Residue replacements in a nanobody against bacterial DNA polymerase subunit beta

The target was bacterial DNA polymerase subunit beta, possibly a single domain of it: MTAAASVTKFGLPADVVMRLCAVFAGWPEITGVLLYGSRAKGTWRKASDIDLCLQADTLGVRDLLRIEGEIDDLLLPWKVDLSLWHQIEEEDLRGHIRRVAVELCPSDILAG

The starting nanobody, numbered sequentially along its chain, was: EVQLVESGGGLVQAGGSLRLSCVASGIISRGSLIAWYRQPPGNERDWVATILRGYTESADSVKGRFTVSRDNAKNTLYLQMNSLEPEDTATYYCWDERSKIWGQGTLVTVSS

This is the structural model for those sequences.
């Protein structure tokens, strides 16, 4: 999993975080990548999922499936759970994200 | 197809400096993540530094001593290595995330 002695962000190697952000940087419609769940709260375990919510008002389910395919090509050992902020209707989830979410990717990476 | 060619390695005394180059040939996406890794003798390959759209990140062990930069016009990635230590002795590899291609490596030997 960790092939290098590297800085850890949210319990993840920094090079892994960069590789995830490179996928999103390829999509100009994505203006933000919000990390939530246990990794955002600092309660993560080694095998914890990577829960991400994309700020991308013009993207839909077909785009999400394509992004998921690109993430699959990274061959990461964690499950990455993707959602679109504007498509989340469940209020408990929206409330959780509002309370805990942090930006995974610096905005200057996303400004393509 | 993409090819990566590293150069600039050699023998240097502790405290010295070297600049490595990684020249890409073929078609490289402008938003592609490109990184430096190193493999010390008898050890596994370790992440050193990454550049994505001008944003850079580096391993704690080299932070403040190594700087990665990119010349898009020459399709070249650089690793400026300062204050070299014997522990920096390794074969240094360039990696292109999109194409999943490694360069051939360039050997850096730091003597005391």
């Amino acid at each position: 999993m960790t092939a290098a002695a590297s800085v850890t962000k949210f319990g993840l190697p920094a090079d892994v975080v960069m590789r995830l952000c490179a996928v999103f940087a390829g999509w100009p419609e994505i203006t933000g990548v919000l990390l939530y769940g246990s990794r955002a709260k600092g309660t993560w375990r080694k095998a914890s999922d990577i829960d991400l919510c994309l700020q991308a008002d013009t993207l839909g389910v077909r785009d999400l499936l394509r992004i998921e395919g690109e993430i699959d090509d990274l061959l990461l050992p964690w499950k990455v759970d993707l959602s679109l902020w504007h498509q989340i209707e469940e209020e408990d989830l929206r409330g959780h994200i509002r309370r805990v979410a942090v930006e995974l990717c610096p905005s200057d990476i996303l400004a393509g | 197809e993409v090819q990566l060619v590293e150069s600039g390695g050699g023998l240097v005394q502790a405290g010295g400096s070297l600049r490595l180059s990684c020249v890409a040939s073929g078609i490289i996406s402008r938003g592609s993540l490109i990184a430096w890794y190193r493999q010390p003798p008898g050890n596994e390959r370790d992440w050193v530094a990454t550049i994505l759209r001008g944003y850079t990140e580096s391993a704690d062990s080299v932070k403040g001593r190594f700087t990665v930069s990119r010349d898009n016009a020459k399709n070249t990635l650089y690793l400026q290595m300062n204050s070299l230590e014997p522990e920096d002795t390794a074969t240094y590899y360039c990696w292109d995330e999109r194409s999943k291609i490694w360069g051939q490596g360039t050997l850096v030997t730091v003597s005391s």

Every structure and outcome here came from computational prediction, and none was measured in a lab.

Round 1 made L52→A in the nanobody's CDR2, where leucine rested against target C21, A22 and I109. The variant underperformed badly in silico and could not be placed reliably on the target. Alanine was probably too short to fill this nonpolar patch.

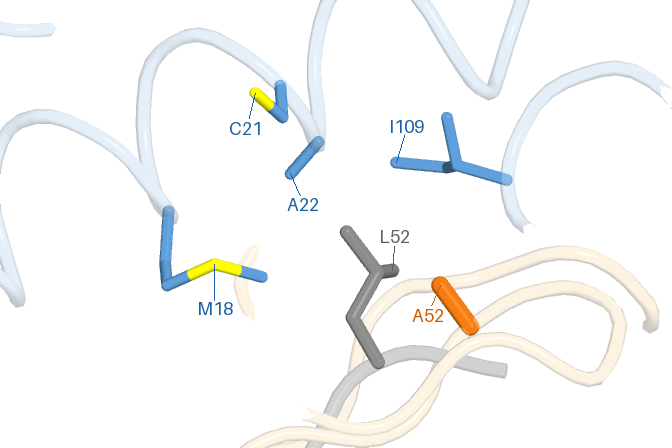
L52→A beside target M18, C21, A22 and I109, with the old side chain gray, the new one orange and target residues blue. In every panel, a dashed line is a polar contact in that particular model; some don't hold up in repeat predictions, and the text doesn't count them.

Round 2 tried L52→R against the same patch. The modelled interaction became far weaker, with no dependable binding arrangement. Arginine had the length, but likely brought a charge where it was costly to bury.

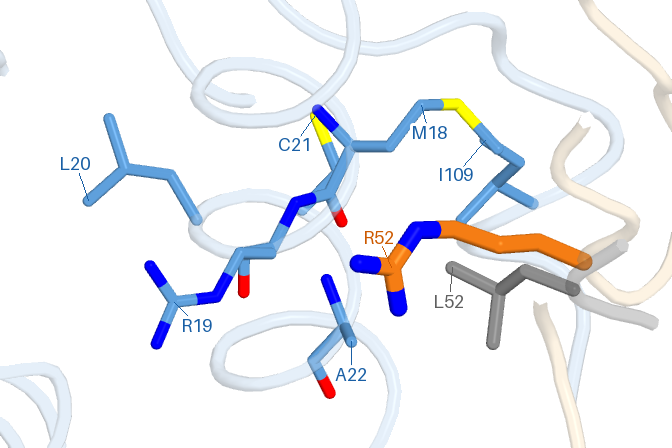
L52→R overlaid on the earlier pose, near target M18, C21, A22 and I109.

In round 3, E97→P replaced a CDR3 glutamate that lay against target R19 and formed a salt bridge with it. This was inferior by the score, and the placement was uncertain. Losing the charge pair or constraining the loop with proline could have been responsible.

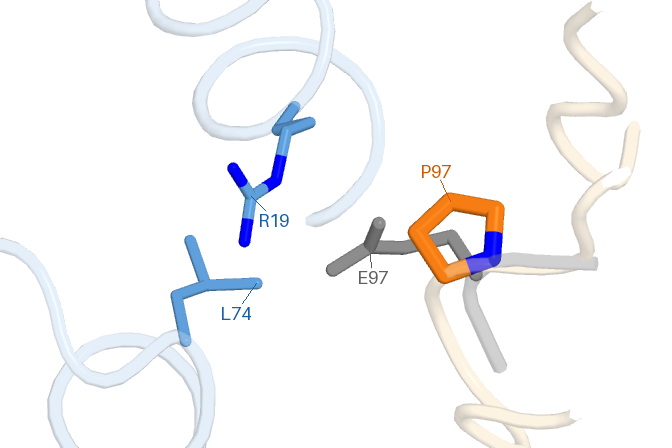
E97→P with target R19 and L74.

Round 4 introduced A59→V at a CDR2 position with no consistent target contact. Predicted binding was essentially unchanged, so the starting sequence remained the working design. Valine only grazed target A5 and S6, apparently too lightly to matter.

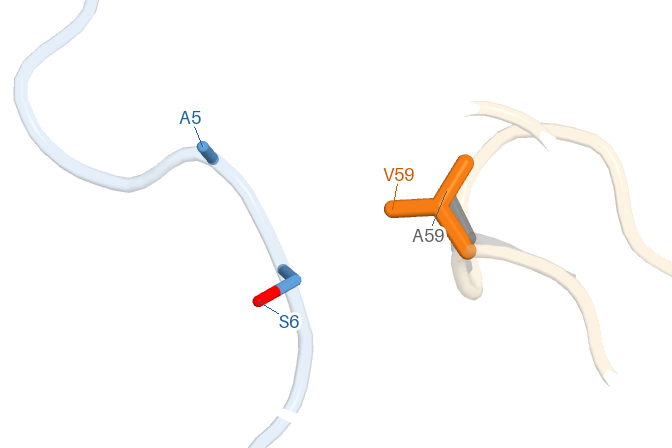
A59→V with target A5 and S6.

Round 5 combined S32→G in CDR1 with R53→K in CDR2. The serine had no regular partner, while the arginine touched target A25 and hydrogen bonded to its backbone. The pair outperformed the working design in silico, and both were kept. Lysine contacted target A25 and I109 and bonded to both backbones, nanobody L52 gained target M18, and glycine made no lasting contact. Lysine may have fitted better, or glycine may have relaxed CDR1, but their effects could not be separated.

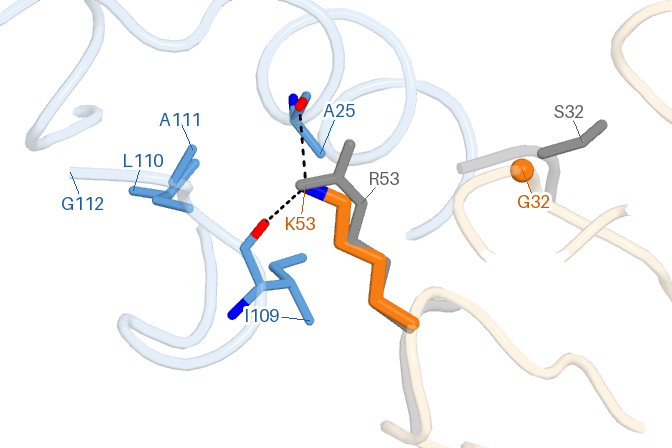
R53→K and S32→G, with target A25 and I109 through G112.

Round 6 turned to L33→V in CDR1, where leucine lay across target M18, R19 and A22. The replacement was expected to reduce affinity. Valine retained only target A22, suggesting that leucine's reach was needed to span this stretch of helix.

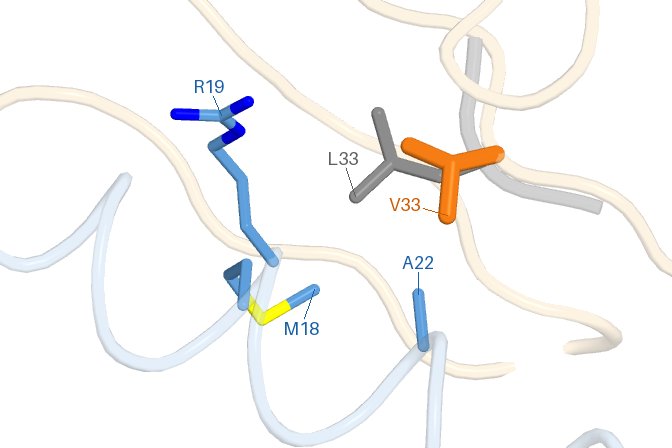
L33→V with target M18, R19 and A22.

Round 7 paired T50→E in CDR2 with E97→Q, altering a threonine that touched target M18 and the glutamate bridged to target R19. The result was about level by the score, and neither was kept. The new glutamate contacted target D15, M18 and R19, taking over the salt bridge but approaching D15's negative charge. Glutamine touched target R19 and L74 and bonded to the R19 backbone.

The nanobody also shifted. Its Y37 and Y55 gained hydrogen bonds to target R19 and D108 respectively, and its W47 traded target A14 for A5. Meanwhile, its K53 lost the bond to target A25 and its Y55 left target M18. Gains and losses plausibly cancelled.

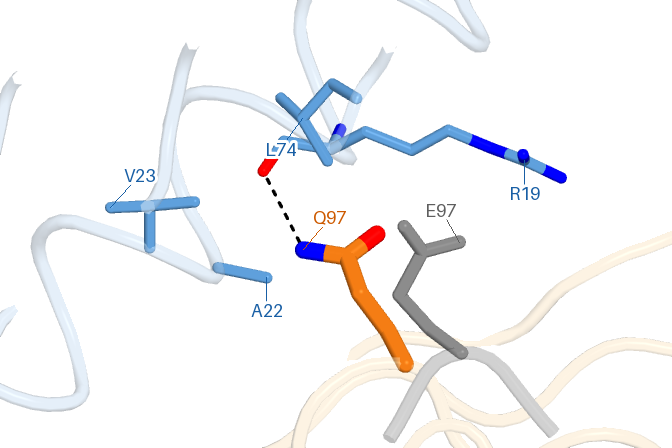
E97→Q with target R19, A22, V23 and L74.

Round 8 tested K53→Y, exchanging the lysine that bonded to the backbones of target A25 and I109. It was far inferior by the score and gave no trustworthy complex. A rigid aromatic ring probably could not mimic a flexible chain offering an amine to backbone carbonyls.

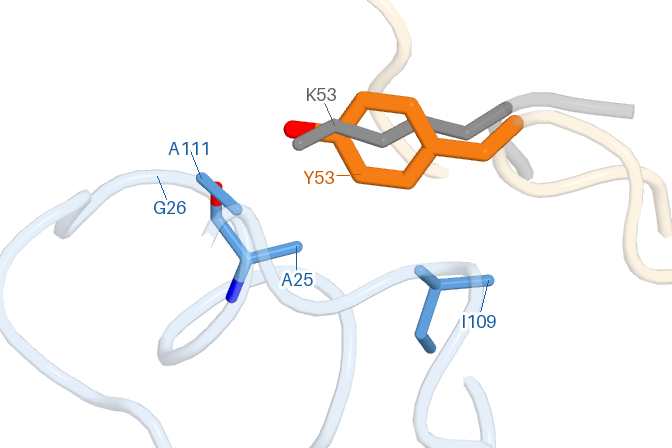
K53→Y overlaid on the earlier pose, near target A25, G26, I109 and A111.

In round 9, L33→Q and L52→F changed two leucines that together covered target M18, R19, C21, A22 and I109. The modelled interaction weakened sharply, leaving the nanobody's position unresolved. Glutamine may have been too polar or phenylalanine too bulky, though neither was tried alone.

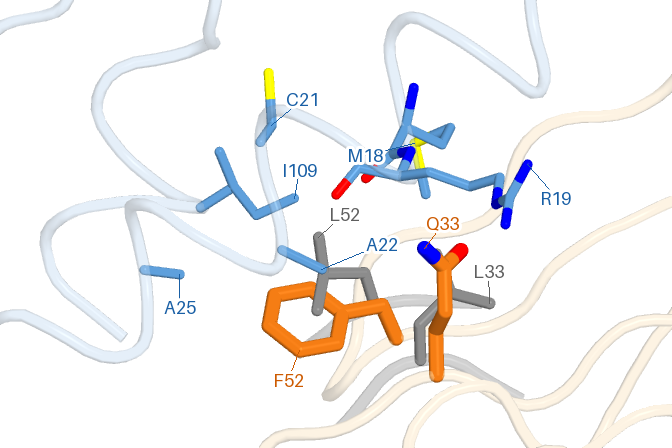
L52→F and L33→Q near target M18, R19, C21, A22 and I109.

Round 10 made Y55→H in CDR2, where tyrosine sat against target M18, P106 and I109. This was expected to enhance affinity and joined the working design. Histidine preserved those contacts and added a hydrogen bond to target D108, while nanobody framework residue Y37 gained one to target D15. The smaller, polar ring seemed to suit a nonpolar patch with an acidic edge.

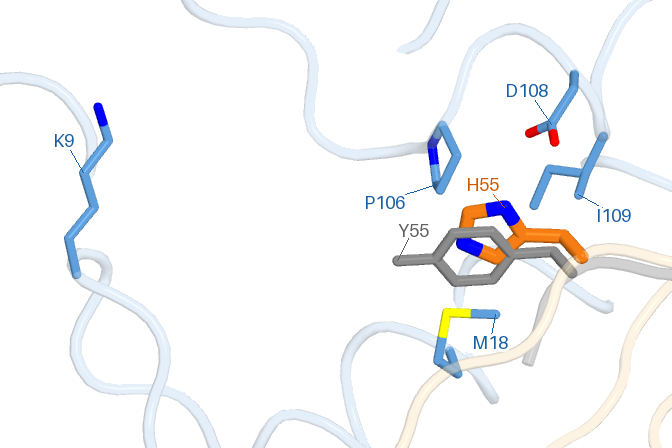
Y55→H near target M18, P106, D108 and I109.

Round 11 used E57→A to shorten a CDR2 side chain that leaned on target M18. The variant underperformed in silico. Alanine merely brushed target A14 and M18, and the nanobody moved, losing the hydrogen bonds from its Y37 to target D15 and its K53 to target A25. Glutamate's methylene groups may have helped brace it against the methionine.

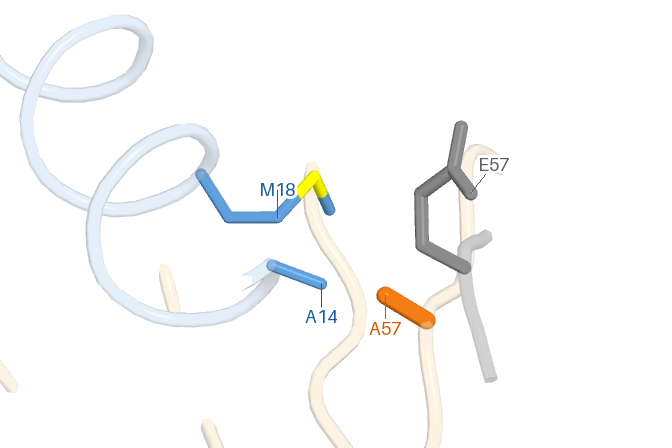
E57→A with target A14 and M18.

Round 12 revisited L52→R, with the leucine now touching target M18 as well as C21, A22 and I109. A large reduction in affinity was predicted, and no credible placement emerged. The replacements adopted since round 2 had apparently made the patch no more hospitable to charge.

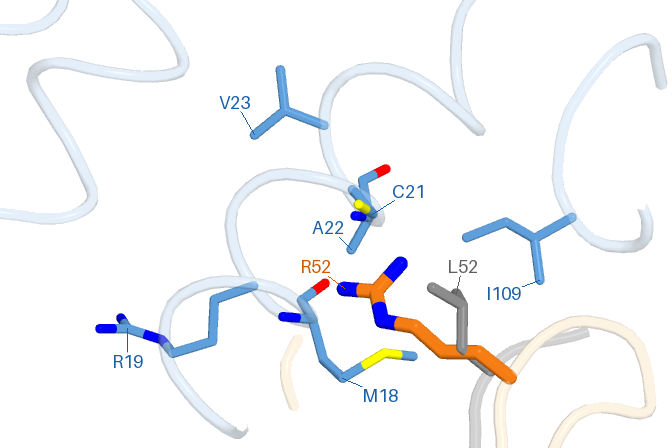
L52→R superimposed on the earlier pose, beside target M18, C21, A22 and I109.

Round 13 applied L33→F and L52→Q to the leucines meeting over target M18 and A22. The pair underperformed by a wide margin in silico, with no reliable geometry to inspect. Crowding at nanobody position 33 and buried polarity at 52 were both plausible causes.

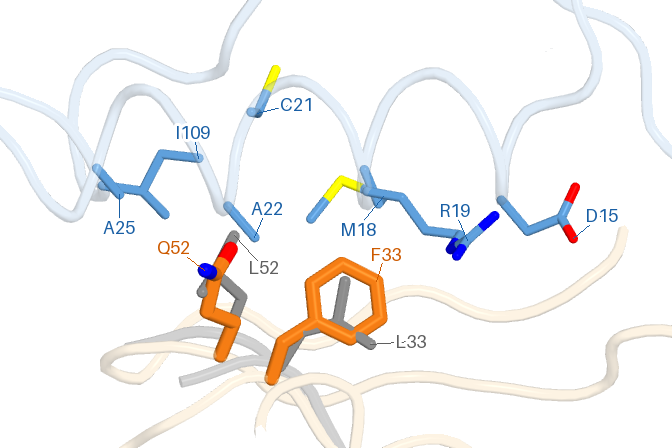
L52→Q and L33→F overlaid on the earlier pose, near target M18, R19, C21, A22 and I109.

Round 14 introduced I34→M in CDR1, where isoleucine had no persistent contact with the target. The modelled interaction got stronger, and the replacement was carried forward. Methionine had no such contact either, although nanobody W47 gained target S6 and nanobody K53 lost its bond to target A25. These contacts did not explain the gain, which might have reflected packing within the nanobody.

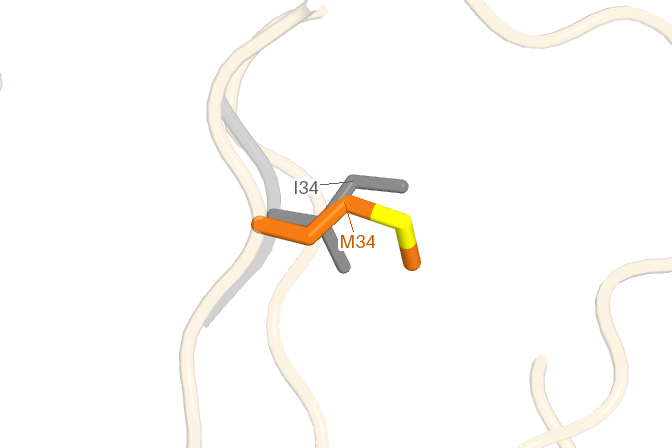
I34→M, with no target residue near enough to be drawn.

Round 15 combined L33→P with E57→D. Both original residues touched target M18, and the leucine also reached target R19 and A22. By the score this variant was much inferior, and its binding mode was undetermined. Proline could have distorted CDR1, and either shorter side chain might have fallen short of the methionine.

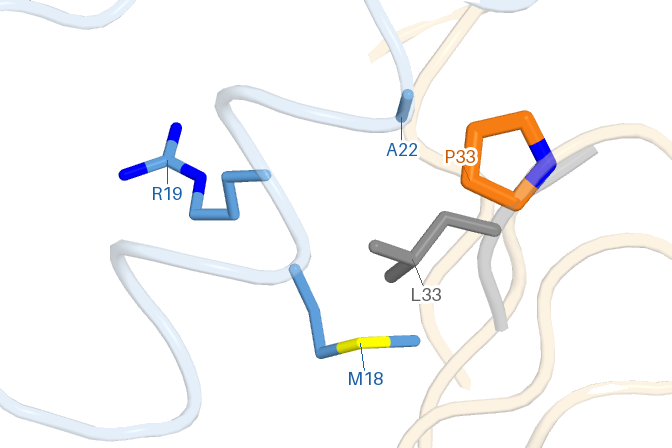
L33→P with target M18, R19 and A22.

Round 16 made E97→Q and R98→K in CDR3, where the glutamate paired with target R19 and the arginine had no stable target partner. Expected affinity stayed about the same, so neither was adopted. Glutamine touched target R19 and L74 and hydrogen bonded to both the side chain and backbone of R19, while the new lysine remained unengaged. Nanobody W95 gained contact with target R19, and nanobody K100 no longer sat near that like charge. Together these changes may have offset the lost salt bridge.

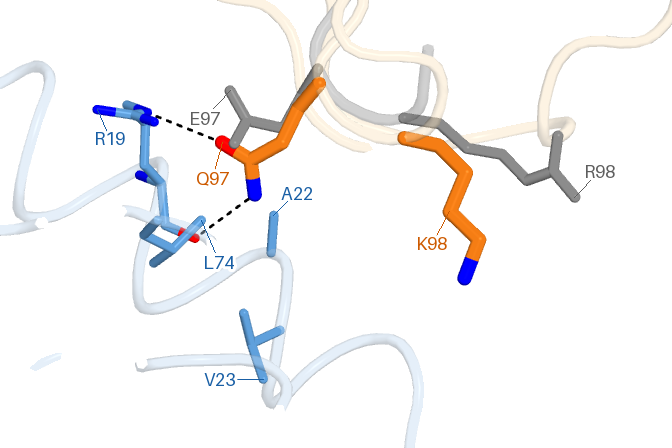
E97→Q and R98→K with target R19, A22, V23 and L74.

The best design overall came from round 14 and carried S32→G, I34→M, R53→K and Y55→H. It far outperformed the starting nanobody in silico, and its interface was predicted with confidence.

Its sequence was: EVQLVESGGGLVQAGGSLRLSCVASGIISRGGLMAWYRQPPGNERDWVATILKGHTESADSVKGRFTVSRDNAKNTLYLQMNSLEPEDTATYYCWDERSKIWGQGTLVTVSS

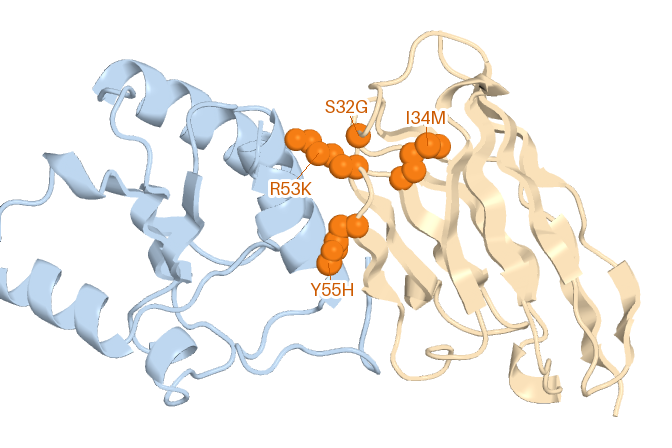
The whole final complex, with the target pale blue, the nanobody pale orange and side chains differing from the start as orange spheres.

The predictions favored a binder that covered the target's helical residues M18, C21, A22 and I109 with medium-sized aliphatic side chains. Nanobody L33 and L52 formed that core, supported by its T50 and E57 against target M18. Around the core, they favored hydrogen bond donors: a flexible, basic residue at nanobody position 53 for the target backbone, histidine at 55 for target D108, and tyrosine at 37 for target D15. Framework W47 added contact with target S6, A14 and D15. Target R19 suited a polar partner at nanobody position 97, either glutamate or, alongside other replacements, glutamine. Methionine was preferred to isoleucine at nanobody position 34, presumably for an indirect reason.

The changes to avoid, according to the predictions, were shortening nanobody L33, L52 or E57, or introducing arginine at 52, tyrosine at 53 or proline at 97. Exchanging the two core leucines for a glutamine and a phenylalanine was strongly disfavored in either order.